A binder for the Homeodomain-like domain-containing protein from Amnibacterium faced a problem of mixed chemistry. The largely helical site set arginines close beside acidic residues, so a charge that suited one neighbour could repel the next. Alongside them lay small and nonpolar side chains, which offered a surface for close packing.

Target sequence: MSEGTERKRFERGVEALRQIPDPLRRLDAVRAAREELESLEAEAVRSARSEGATWKAIGALYGLSKQGAQQRFRASGVVREDG

Starting antibody Fv: VH: QVQLVQSGAEVKKPGSSVKVSCKASGGNFRNDGISWVRQAPGQGLEWMGWIIPEYNLKNYAQKFQGRVIITADESSNTAYMELNSLKSEDTAVYYCAKQPVRRFKWTGSFRIGPPDIWGQGTMVTVSS VL: DIVLTQTPLSLPVSLGDQASISCRSSQSLEYIFGSSYLHWYLQKPGQSPKLLIYKTSNRYSGVPDRFSGSGSGTDFTLKISRVEAEDLGVYFCSQEDPLRGDTFGAGTKLELK

In silico complex, binder last:
Amino acid sequence: MSEGTERKRFERGVEALRQIPDPLRRLDAVRAAREELESLEAEAVRSARSEGATWKAIGALYGLSKQGAQQRFRASGVVREDG
Amino acid sequence: QVQLVQSGAEVKKPGSSVKVSCKASGGNFRNDGISWVRQAPGQGLEWMGWIIPEYNLKNYAQKFQGRVIITADESSNTAYMELNSLKSEDTAVYYCAKQPVRRFKWTGSFRIGPPDIWGQGTMVTVSS
Amino acid sequence: DIVLTQTPLSLPVSLGDQASISCRSSQSLEYIFGSSYLHWYLQKPGQSPKLLIYKTSNRYSGVPDRFSGSGSGTDFTLKISRVEAEDLGVYFCSQEDPLRGDTFGAGTKLELK
């Protein structure tokens, strides 16, 4: 097994998406990958908050204000915001 | 907690129709999916279709396309499944089930999760 | 359409045994990123199905940790580390495919020897 970095493993995954021959299956796989990353981002935000990170600090990572960060991470899912 | 209560058992003749109701209590289903699944006696589960009432978005299994109509009435917090042109093979217990809907901001999409809260079932018997 | 084949169809056990139930898909459910949309239910006699495991390996709320799910591609497994009387019944796998529709396996009956 080659000694790949995590970056090289990610790049192989992206290439595998690119190589899916059927366009609808490829689009479905890309959609799934984007949703997975959004879930991971939400988890990272929750973890940072639980360890004391401020919304100001989180916002700084994205070039957002405190309020902008709060708004952005209020809830996953865009159509309706409820618990 | 949310509970789903279905209408009572029905006996129908071939060629007729049945409409089964599914009422949510202890909450609402406007922002959730409602699936309909049936189970013939001694058999497995068969997916019929689902509705997301907020978007009036519906999806029917190909086998039932043209025979099934799934609707929801938000004012009464009730979903309905109507199956037309009944045959003896349609004899089954019909379940409604609530599905959580997860929303994603980046894609503007949503994902329907598996049914997690099920009604008690409605026996529909089709016999001449 | 995607066919889910469960084995065994009947699984006799003694209380306290480990149990293992297989679900095999006629087509790959694999996503390069993300879990397969493969779920497990228990239906006890006279009751509605109850969700146990969703997206391959996630336990639903209130489900004991003796239940675990695993698998990828076409091969998925539900395991019960120590069977209790309340675990008896019929287990179904199910899958979701946005392009080909949703299906259930035929079921595996977990019953006492």
């Amino acid at each position: 097994m080659s000694e790949g970095t995590e970056r090289k493993r990610f790049e192989r995954g992206v290439e595998a998406l690119r190589q899916i021959p059927d366009p609808l299956r490829r689009l479905d796989a890309v959609r799934a990958a984007r949703e997975e990353l959004e879930s991971l981002e939400a988890e990272a935000v929750r973890s940072a908050r639980s360890e004391g990170a401020t919304w100001k600090a989180i916002g700084a990572l994205y070039g957002l204000s405190k309020q902008g960060a709060q708004q952005r991470f209020r809830a996953s899912g865009v159509v309706r915001e409820d618990g | 907690q949310v509970q789903l209560v279905q209408s009572g058992a029905e006996v129908k003749k071939p060629g007729s129709s049945v409409k089964v109701s599914c009422k949510a209590s202890g909450g609402n289903f406007r922002n959730d999916g409602i699936s309909w699944v049936r189970q013939a006696p001694g058999q497995g589960l068969e997916w019929m279709g689902w509705i997301i009432p907020e978007y009036n978005l519906k999806n029917y299994a190909q086998k039932f396309q043209g025979r099934v109509i799934i609707t929801a009435d938000e004012s009464s917090n009730t979903a309905y499944m109507e199956l037309n042109s009944l045959k003896s093979e349609d004899t089954a217990v019909y379940y409604c089930a609530k599905q959580p809907v997860r929303r994603f901001k980046w894609t503007g999409s949503f994902r329907i999760g598996p049914p997690d809260i099920w009604g008690q079932g409605t026996m529909v018997t089709v016999s001449s | 359409d995607i066919v889910l084949t469960q084995t065994p169809l009947s699984l006799p056990v003694s209380l306290g045994d480990q149990a293992s139930i297989s679900c095999r898909s006629s087509q790959s459910l694999e996503y390069i990123f993300g879990s397969s949309y493969l779920h497990w239910y228990l239906q006890k006699p006279g009751q509605s199905p109850k969700l146990l495991i969703y997206k391959t390996s996630n336990r639903y709320s209130g489900v004991p940790d003796r239940f675990s799910g695993s698998g990828s591609g076409t091969d998925f497994t539900l395991k019960i580390s120590r069977v209790e009387a309340e675990d008896l019944g019929v287990y179904f796998c199910s899958q979701e495919d946005p392009l080909r529709g949703d299906t259930f396996g035929a079921g595996t009956k977990l019953e006492l020897k």

HC and LC denote the antibody's heavy and light chains, each numbered sequentially, and residues without these labels belong to the target. All structures and binding outcomes were estimated computationally, and none was measured. Each trial was compared with the baseline, the best design up to that point.

## Trial 1: HC R103Y and LC P98H

HC R103Y replaced a CDR-H3 arginine that only grazed Glu38, and LC P98H replaced a CDR-L3 proline that brushed Asp28 and Arg31. Within the binder, these changes left predicted affinity about the same, and the baseline stood.

HC Tyr103 found no steady partner, while LC His98 stayed as marginal as the proline. Nearby CDR-H3 contacts shifted, but both positions seemed too peripheral to matter much.

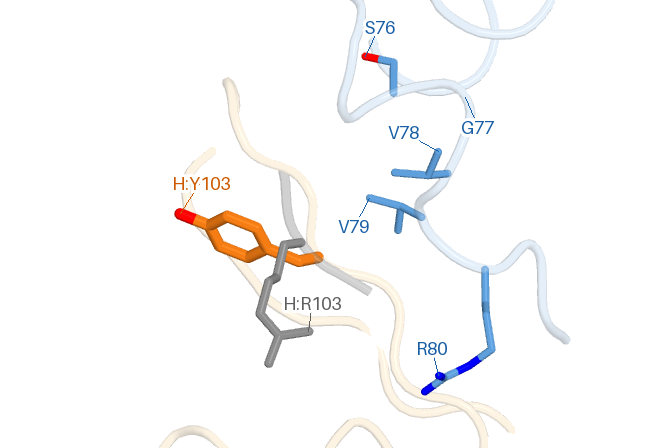
HC R103Y is shown with target residues Ser76 to Arg80, with the old side chain gray, the new one orange and the target's residues blue. In every panel, a dashed line is a polar contact in that particular model; a bond that most other predictions lack is treated as absent in the text.

## Trial 2: HC F104M

HC Phe104, in CDR-H3, rested against Glu35 and Glu38. Introducing F104M brought a decline in predicted binding, so the phenylalanine stayed.

The variant could not be placed reliably on the target. A flat, rigid ring may have covered the glutamates' carbon stems better than flexible methionine could.

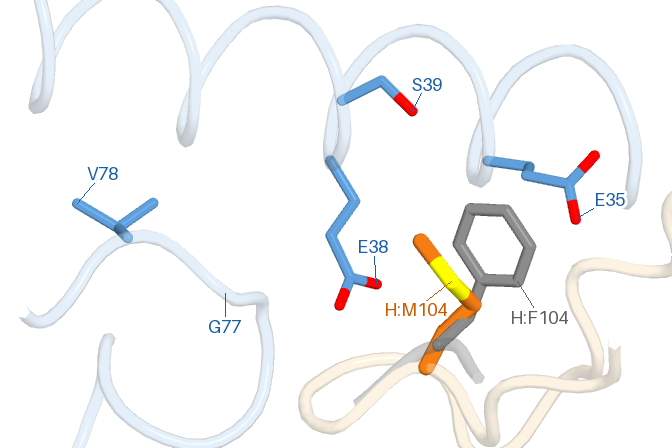
HC F104M is shown with target Glu35, Glu38 and Ser39.

## Trial 3: HC T107D and LC F33H

HC T107D altered a CDR-H3 threonine lying against Arg34. LC F33H altered a CDR-L1 ring nestled among Phe10, Gly13, Leu17 and Ala33. The computed call was far worse, and both were discarded.

No dependable pose emerged. Histidine plausibly suited the nonpolar patch poorly, and aspartate may have been repelled by Glu35 and Glu38, but their effects could not be separated.

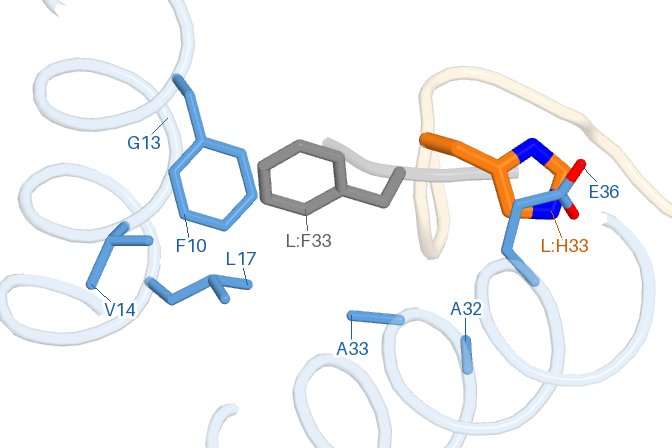
LC F33H, laid onto the baseline's pose, is shown with target Phe10, Gly13, Leu17 and Ala33.

## Trial 4: HC N31E and HC T107E

HC N31E changed a CDR-H1 residue with no lasting target contact, while HC T107E revisited the threonine against Arg34. The modelled interaction suffered, and the baseline was kept.

The pose was again uncertain. An acid beside Arg34 might look attractive, but the flanking glutamates could have outweighed that attraction. N31E may also have contributed.

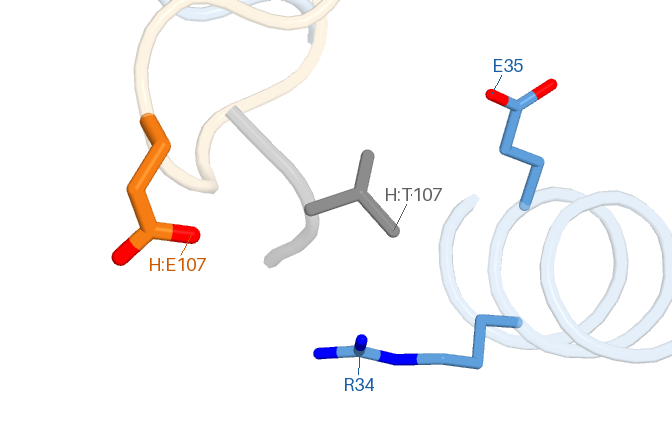
HC T107E, laid onto the baseline's pose, is shown with target Arg34 and Glu35.

## Trial 5: LC S35T

LC Ser35, in CDR-L1, made only glancing contact with Glu36. For this binder, S35T was predicted to hinder binding and was dropped.

The variant had no trustworthy pose, and so faint an original contact did not explain why an added methyl group mattered.

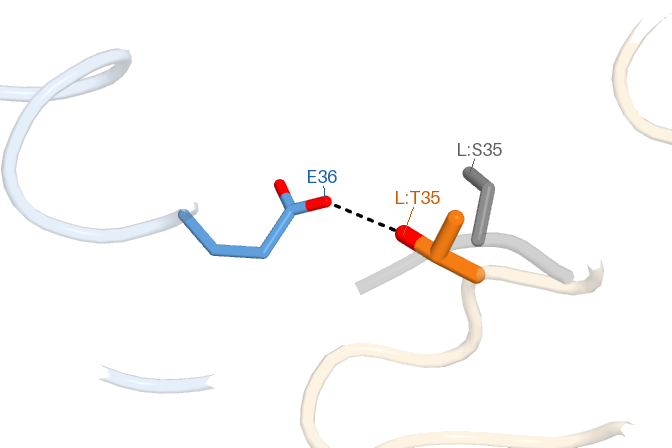
LC S35T is shown with target Glu36.

## Trial 6: HC K105P and LC R100E

HC K105P replaced a CDR-H3 lysine that hydrogen-bonded to the backbone of Gln71 and Arg72, and through its own backbone to Glu38. LC R100E reversed a CDR-L3 charge close to Arg25. When the binder took on both, the result was an improvement in predicted binding, and this became the baseline.

HC Pro105 gave up those hydrogen bonds and packed against Ala75. Nearby, HC Trp106 traded Leu37 and Glu41 for Arg72, and HC Thr107 gained contacts with Glu35 and Glu38. LC Glu100 only skimmed Arg25 in this model. Relief of charge repulsion and a stiffer CDR-H3 were both plausible causes, though neither substitution was tested alone.

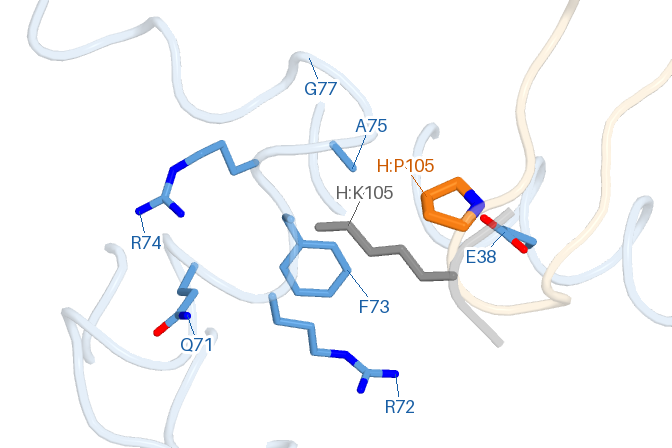
HC K105P is shown with target Glu38, Gln71, Arg72 and Ala75.

## Trial 7: LC Y31N

LC Tyr31, in CDR-L1, hydrogen-bonded to Asp28 and lay across Asp28, Ala29 and Ala32. Within the binder, Y31N decreased predicted affinity, so the tyrosine was retained.

LC Asn31 held no steady contact, and neighbouring LC Ile32 slipped off Gly13 and Ala16. Asparagine was probably too short to supply either the packing or the hydrogen bond.

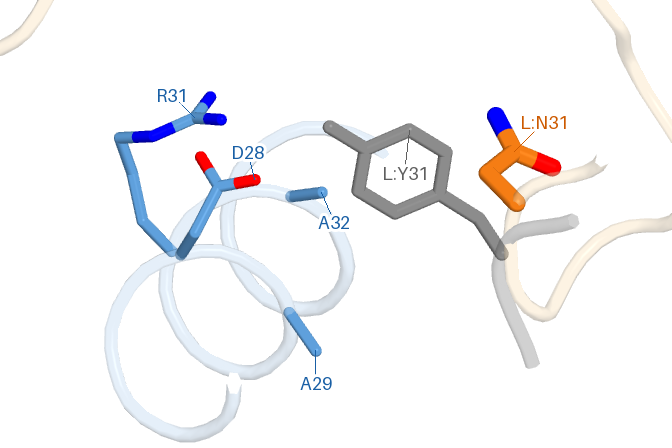
LC Y31N is shown with target Asp28, Ala29, Arg31 and Ala32.

## Trial 8: HC R102T and HC F104Q

HC R102T replaced a CDR-H3 arginine hydrogen-bonded to Ser39, and HC F104Q replaced the ring over Glu35 and Glu38. Introducing the pair lowered predicted binding, and neither was kept.

HC Thr102 lost touch with the target, and HC Gln104 packed only against Glu38. Salt bridges appeared elsewhere, including one from LC Glu100 to Arg25, but HC Trp106 lost its backbone hydrogen bonds to Arg34 and Glu38. Given F104M, the missing ring was the likelier cause.

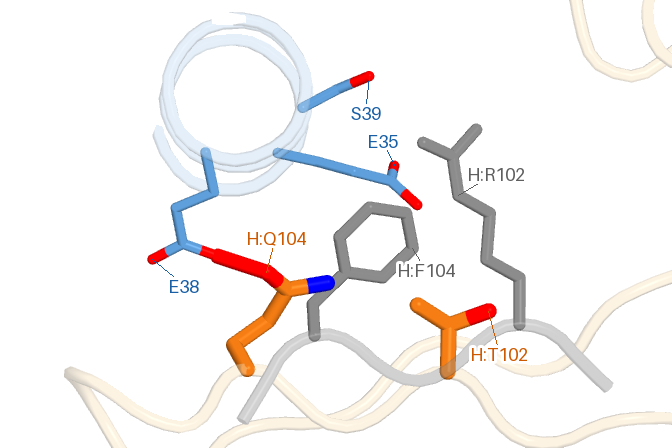
HC F104Q and R102T are shown with target Glu35, Glu38 and Ser39.

## Trial 9: HC P105A and HC T107V

HC P105A replaced the proline against Ala75. HC T107V replaced the threonine that packed against Arg34 and Glu35 and hydrogen-bonded to Glu38 through both backbone and side chain. The computed call was no real difference, and the baseline stood.

HC Ala105 exchanged the Ala75 contact for a backbone hydrogen bond to Glu38. HC Val107 preserved threonine's packing and backbone bond. Unless the substitutions offset each other, a compact, uncharged side chain at HC 107 mattered more than its hydroxyl.

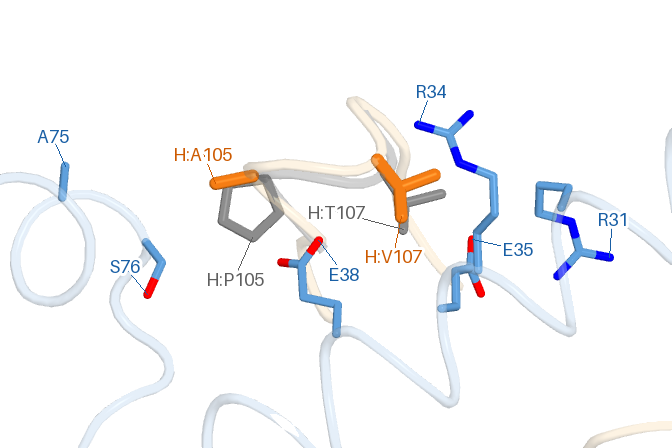
HC T107V and P105A are shown with target Arg34, Glu35, Glu38 and Ala75.

## Trial 10: HC R102M

R102M changed the HC arginine bonded to Ser39, this time alone. The predicted interaction was essentially unaffected, and the baseline remained.

HC Met102 made no steady contact, suggesting that the Ser39 bond was dispensable. This strengthened the suspicion that F104Q had caused the decline in trial 8.

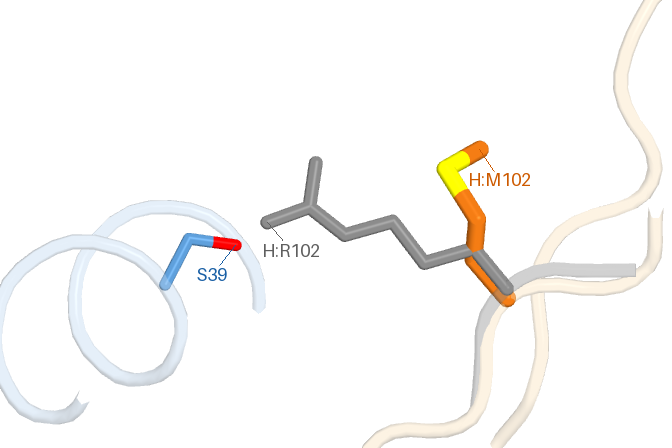
HC R102M is shown with target Ser39.

## Trial 11: HC W106Y

HC Trp106 packed against Glu38 and Arg72, hydrogen-bonded to Arg72's backbone, and used its own backbone to bond with Arg34 and Glu38. For this binder, W106Y was predicted to be roughly binding-neutral and was not adopted.

HC Tyr106 reproduced all these contacts, so tryptophan's larger ring system appeared unnecessary.

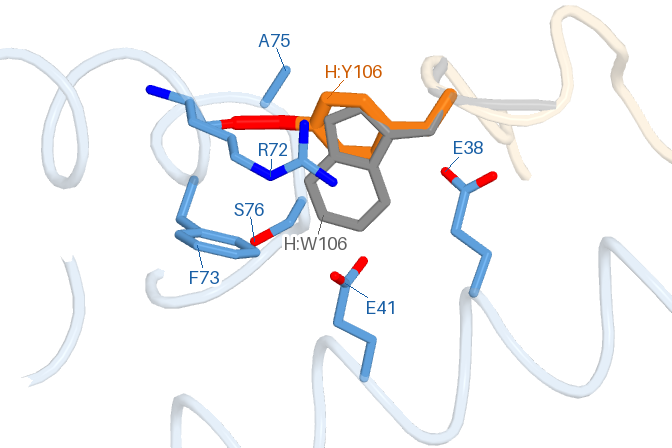
HC W106Y is shown with target Glu38, Arg72 and Phe73.

## Trial 12: LC Y31W

Y31W enlarged the LC ring that covered Ala29 and Ala32 and hydrogen-bonded to Asp28. When the binder took it on, the result was a loss of predicted binding, and the tyrosine stayed.

LC Trp31 still covered both alanines but lost Asp28, while LC Ile32 and LC Phe33 each shed some packing. Together with Y31N, this suggested that the position needed both tyrosine's size and its hydroxyl.

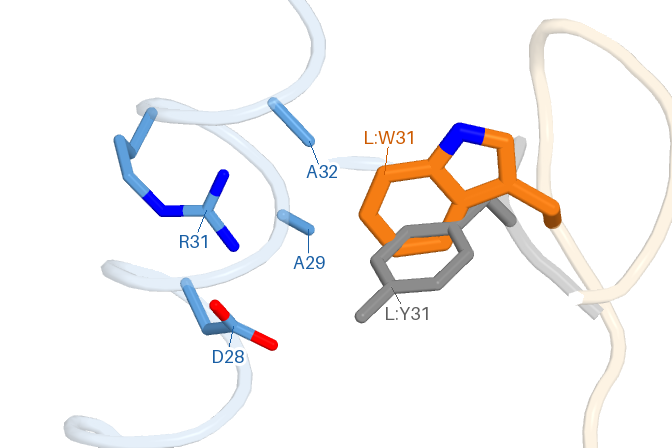
LC Y31W is shown with target Asp28, Ala29, Arg31 and Ala32.

## Trial 13: LC Y37L

LC Tyr37, in CDR-L1, hydrogen-bonded to Arg31. Within the binder, Y37L increased predicted affinity and entered the baseline.

LC Leu37 had no steady target contact, and HC Ser109 lost its packing against Arg31 in this model. The contacts did not explain the gain, although a smaller residue might have eased crowding.

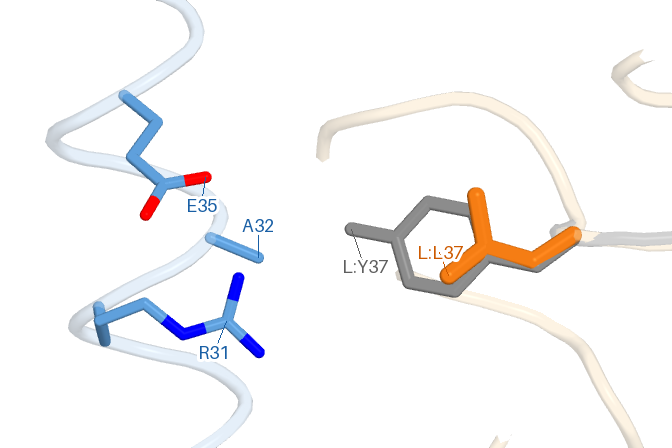
LC Y37L is shown with target Arg31, Ala32 and Glu35.

## Trial 14: HC W106L

In the new baseline, HC Trp106 still packed against Glu38 and Arg72, with backbone bonds to Arg34 and Glu38. Introducing W106L improved predicted binding, and it was carried forward.

HC Leu106 kept these contacts and also reached Phe73. Its branched, nonpolar side chain probably fitted this spot more snugly than either aromatic residue had.

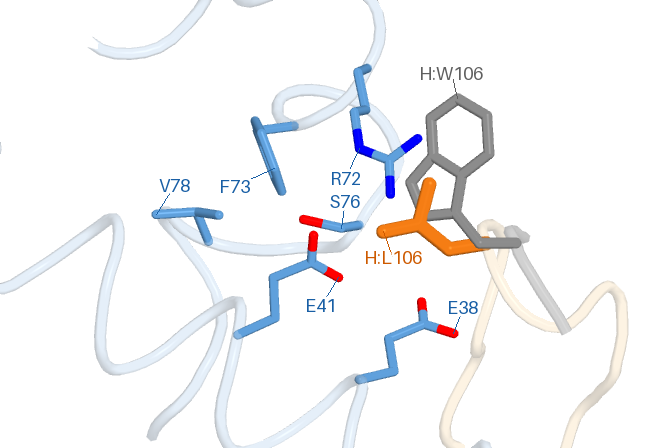
HC W106L is shown with target Glu38, Arg72 and Phe73.

## Trial 15: LC G34S

LC Gly34, in CDR-L1, sat at the fringe of Glu36. The computed call on G34S was little difference, so the glycine remained.

LC Ser34 packed against Glu36, but this edge contact apparently added little.

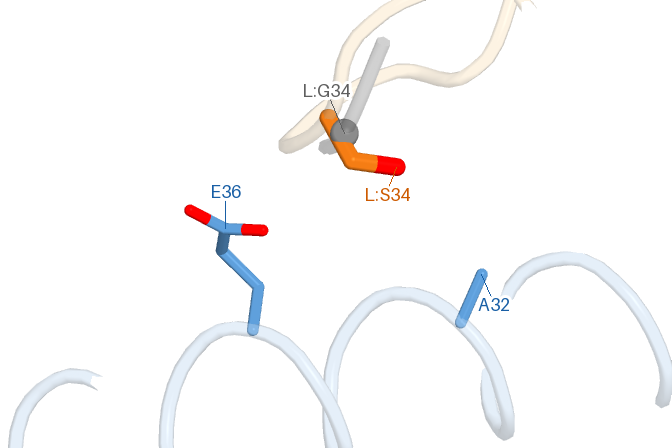
LC G34S is shown with target Ala32 and Glu36.

## What the target wanted

The best design came from trial 14 and carried HC K105P, HC W106L, LC Y37L and LC R100E. It was predicted to bind far better than the starting antibody, with a moderately confident interface model.

Final sequences: VH: QVQLVQSGAEVKKPGSSVKVSCKASGGNFRNDGISWVRQAPGQGLEWMGWIIPEYNLKNYAQKFQGRVIITADESSNTAYMELNSLKSEDTAVYYCAKQPVRRFPLTGSFRIGPPDIWGQGTMVTVSS VL: DIVLTQTPLSLPVSLGDQASISCRSSQSLEYIFGSSLLHWYLQKPGQSPKLLIYKTSNRYSGVPDRFSGSGSGTDFTLKISRVEAEDLGVYFCSQEDPLEGDTFGAGTKLELK

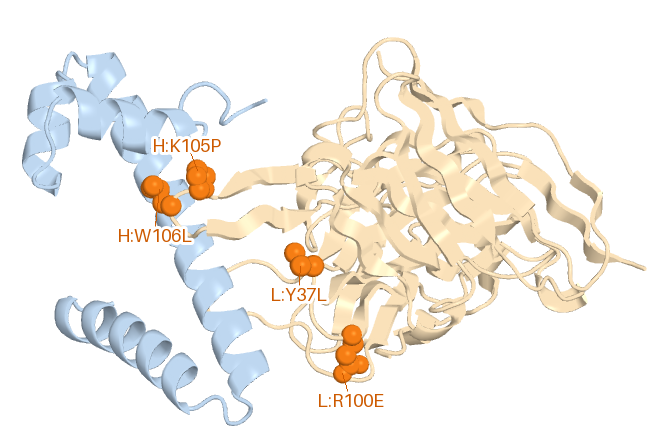
The whole final complex is shown with the target pale blue, the binder pale orange and side chains that differ from the start as orange spheres.

In CDR-H3, the predictions favored a phenylalanine ring at HC 104 over Glu35 and Glu38, and leucine at HC 106 against Arg72 and Phe73. They accepted small, uncharged residues at HC 105 and 107, with the backbone of HC 106 and 107 bonding to Glu38. HC Ser109 and HC Arg111, both untested, supplied polar contacts to Glu35.

On the light chain, they favored tyrosine at LC 31 for Asp28 and the adjacent alanines, and leucine over tyrosine at LC 37. Nonpolar LC Ile32 and LC Phe33 covered the patch around Gly13 and Leu17, while LC Leu99 lay against Leu24. Acidic partners appeared to suit Arg25, which formed salt bridges with LC Asp97 and LC Glu100 in the final model.

The predictions argued against removing the HC 104 ring, resizing LC Tyr31 or placing threonine at LC 35. Less certainly, since these were tested only in pairs, they disfavored acids at HC 107, histidine at LC 33 and a positive charge facing Arg25.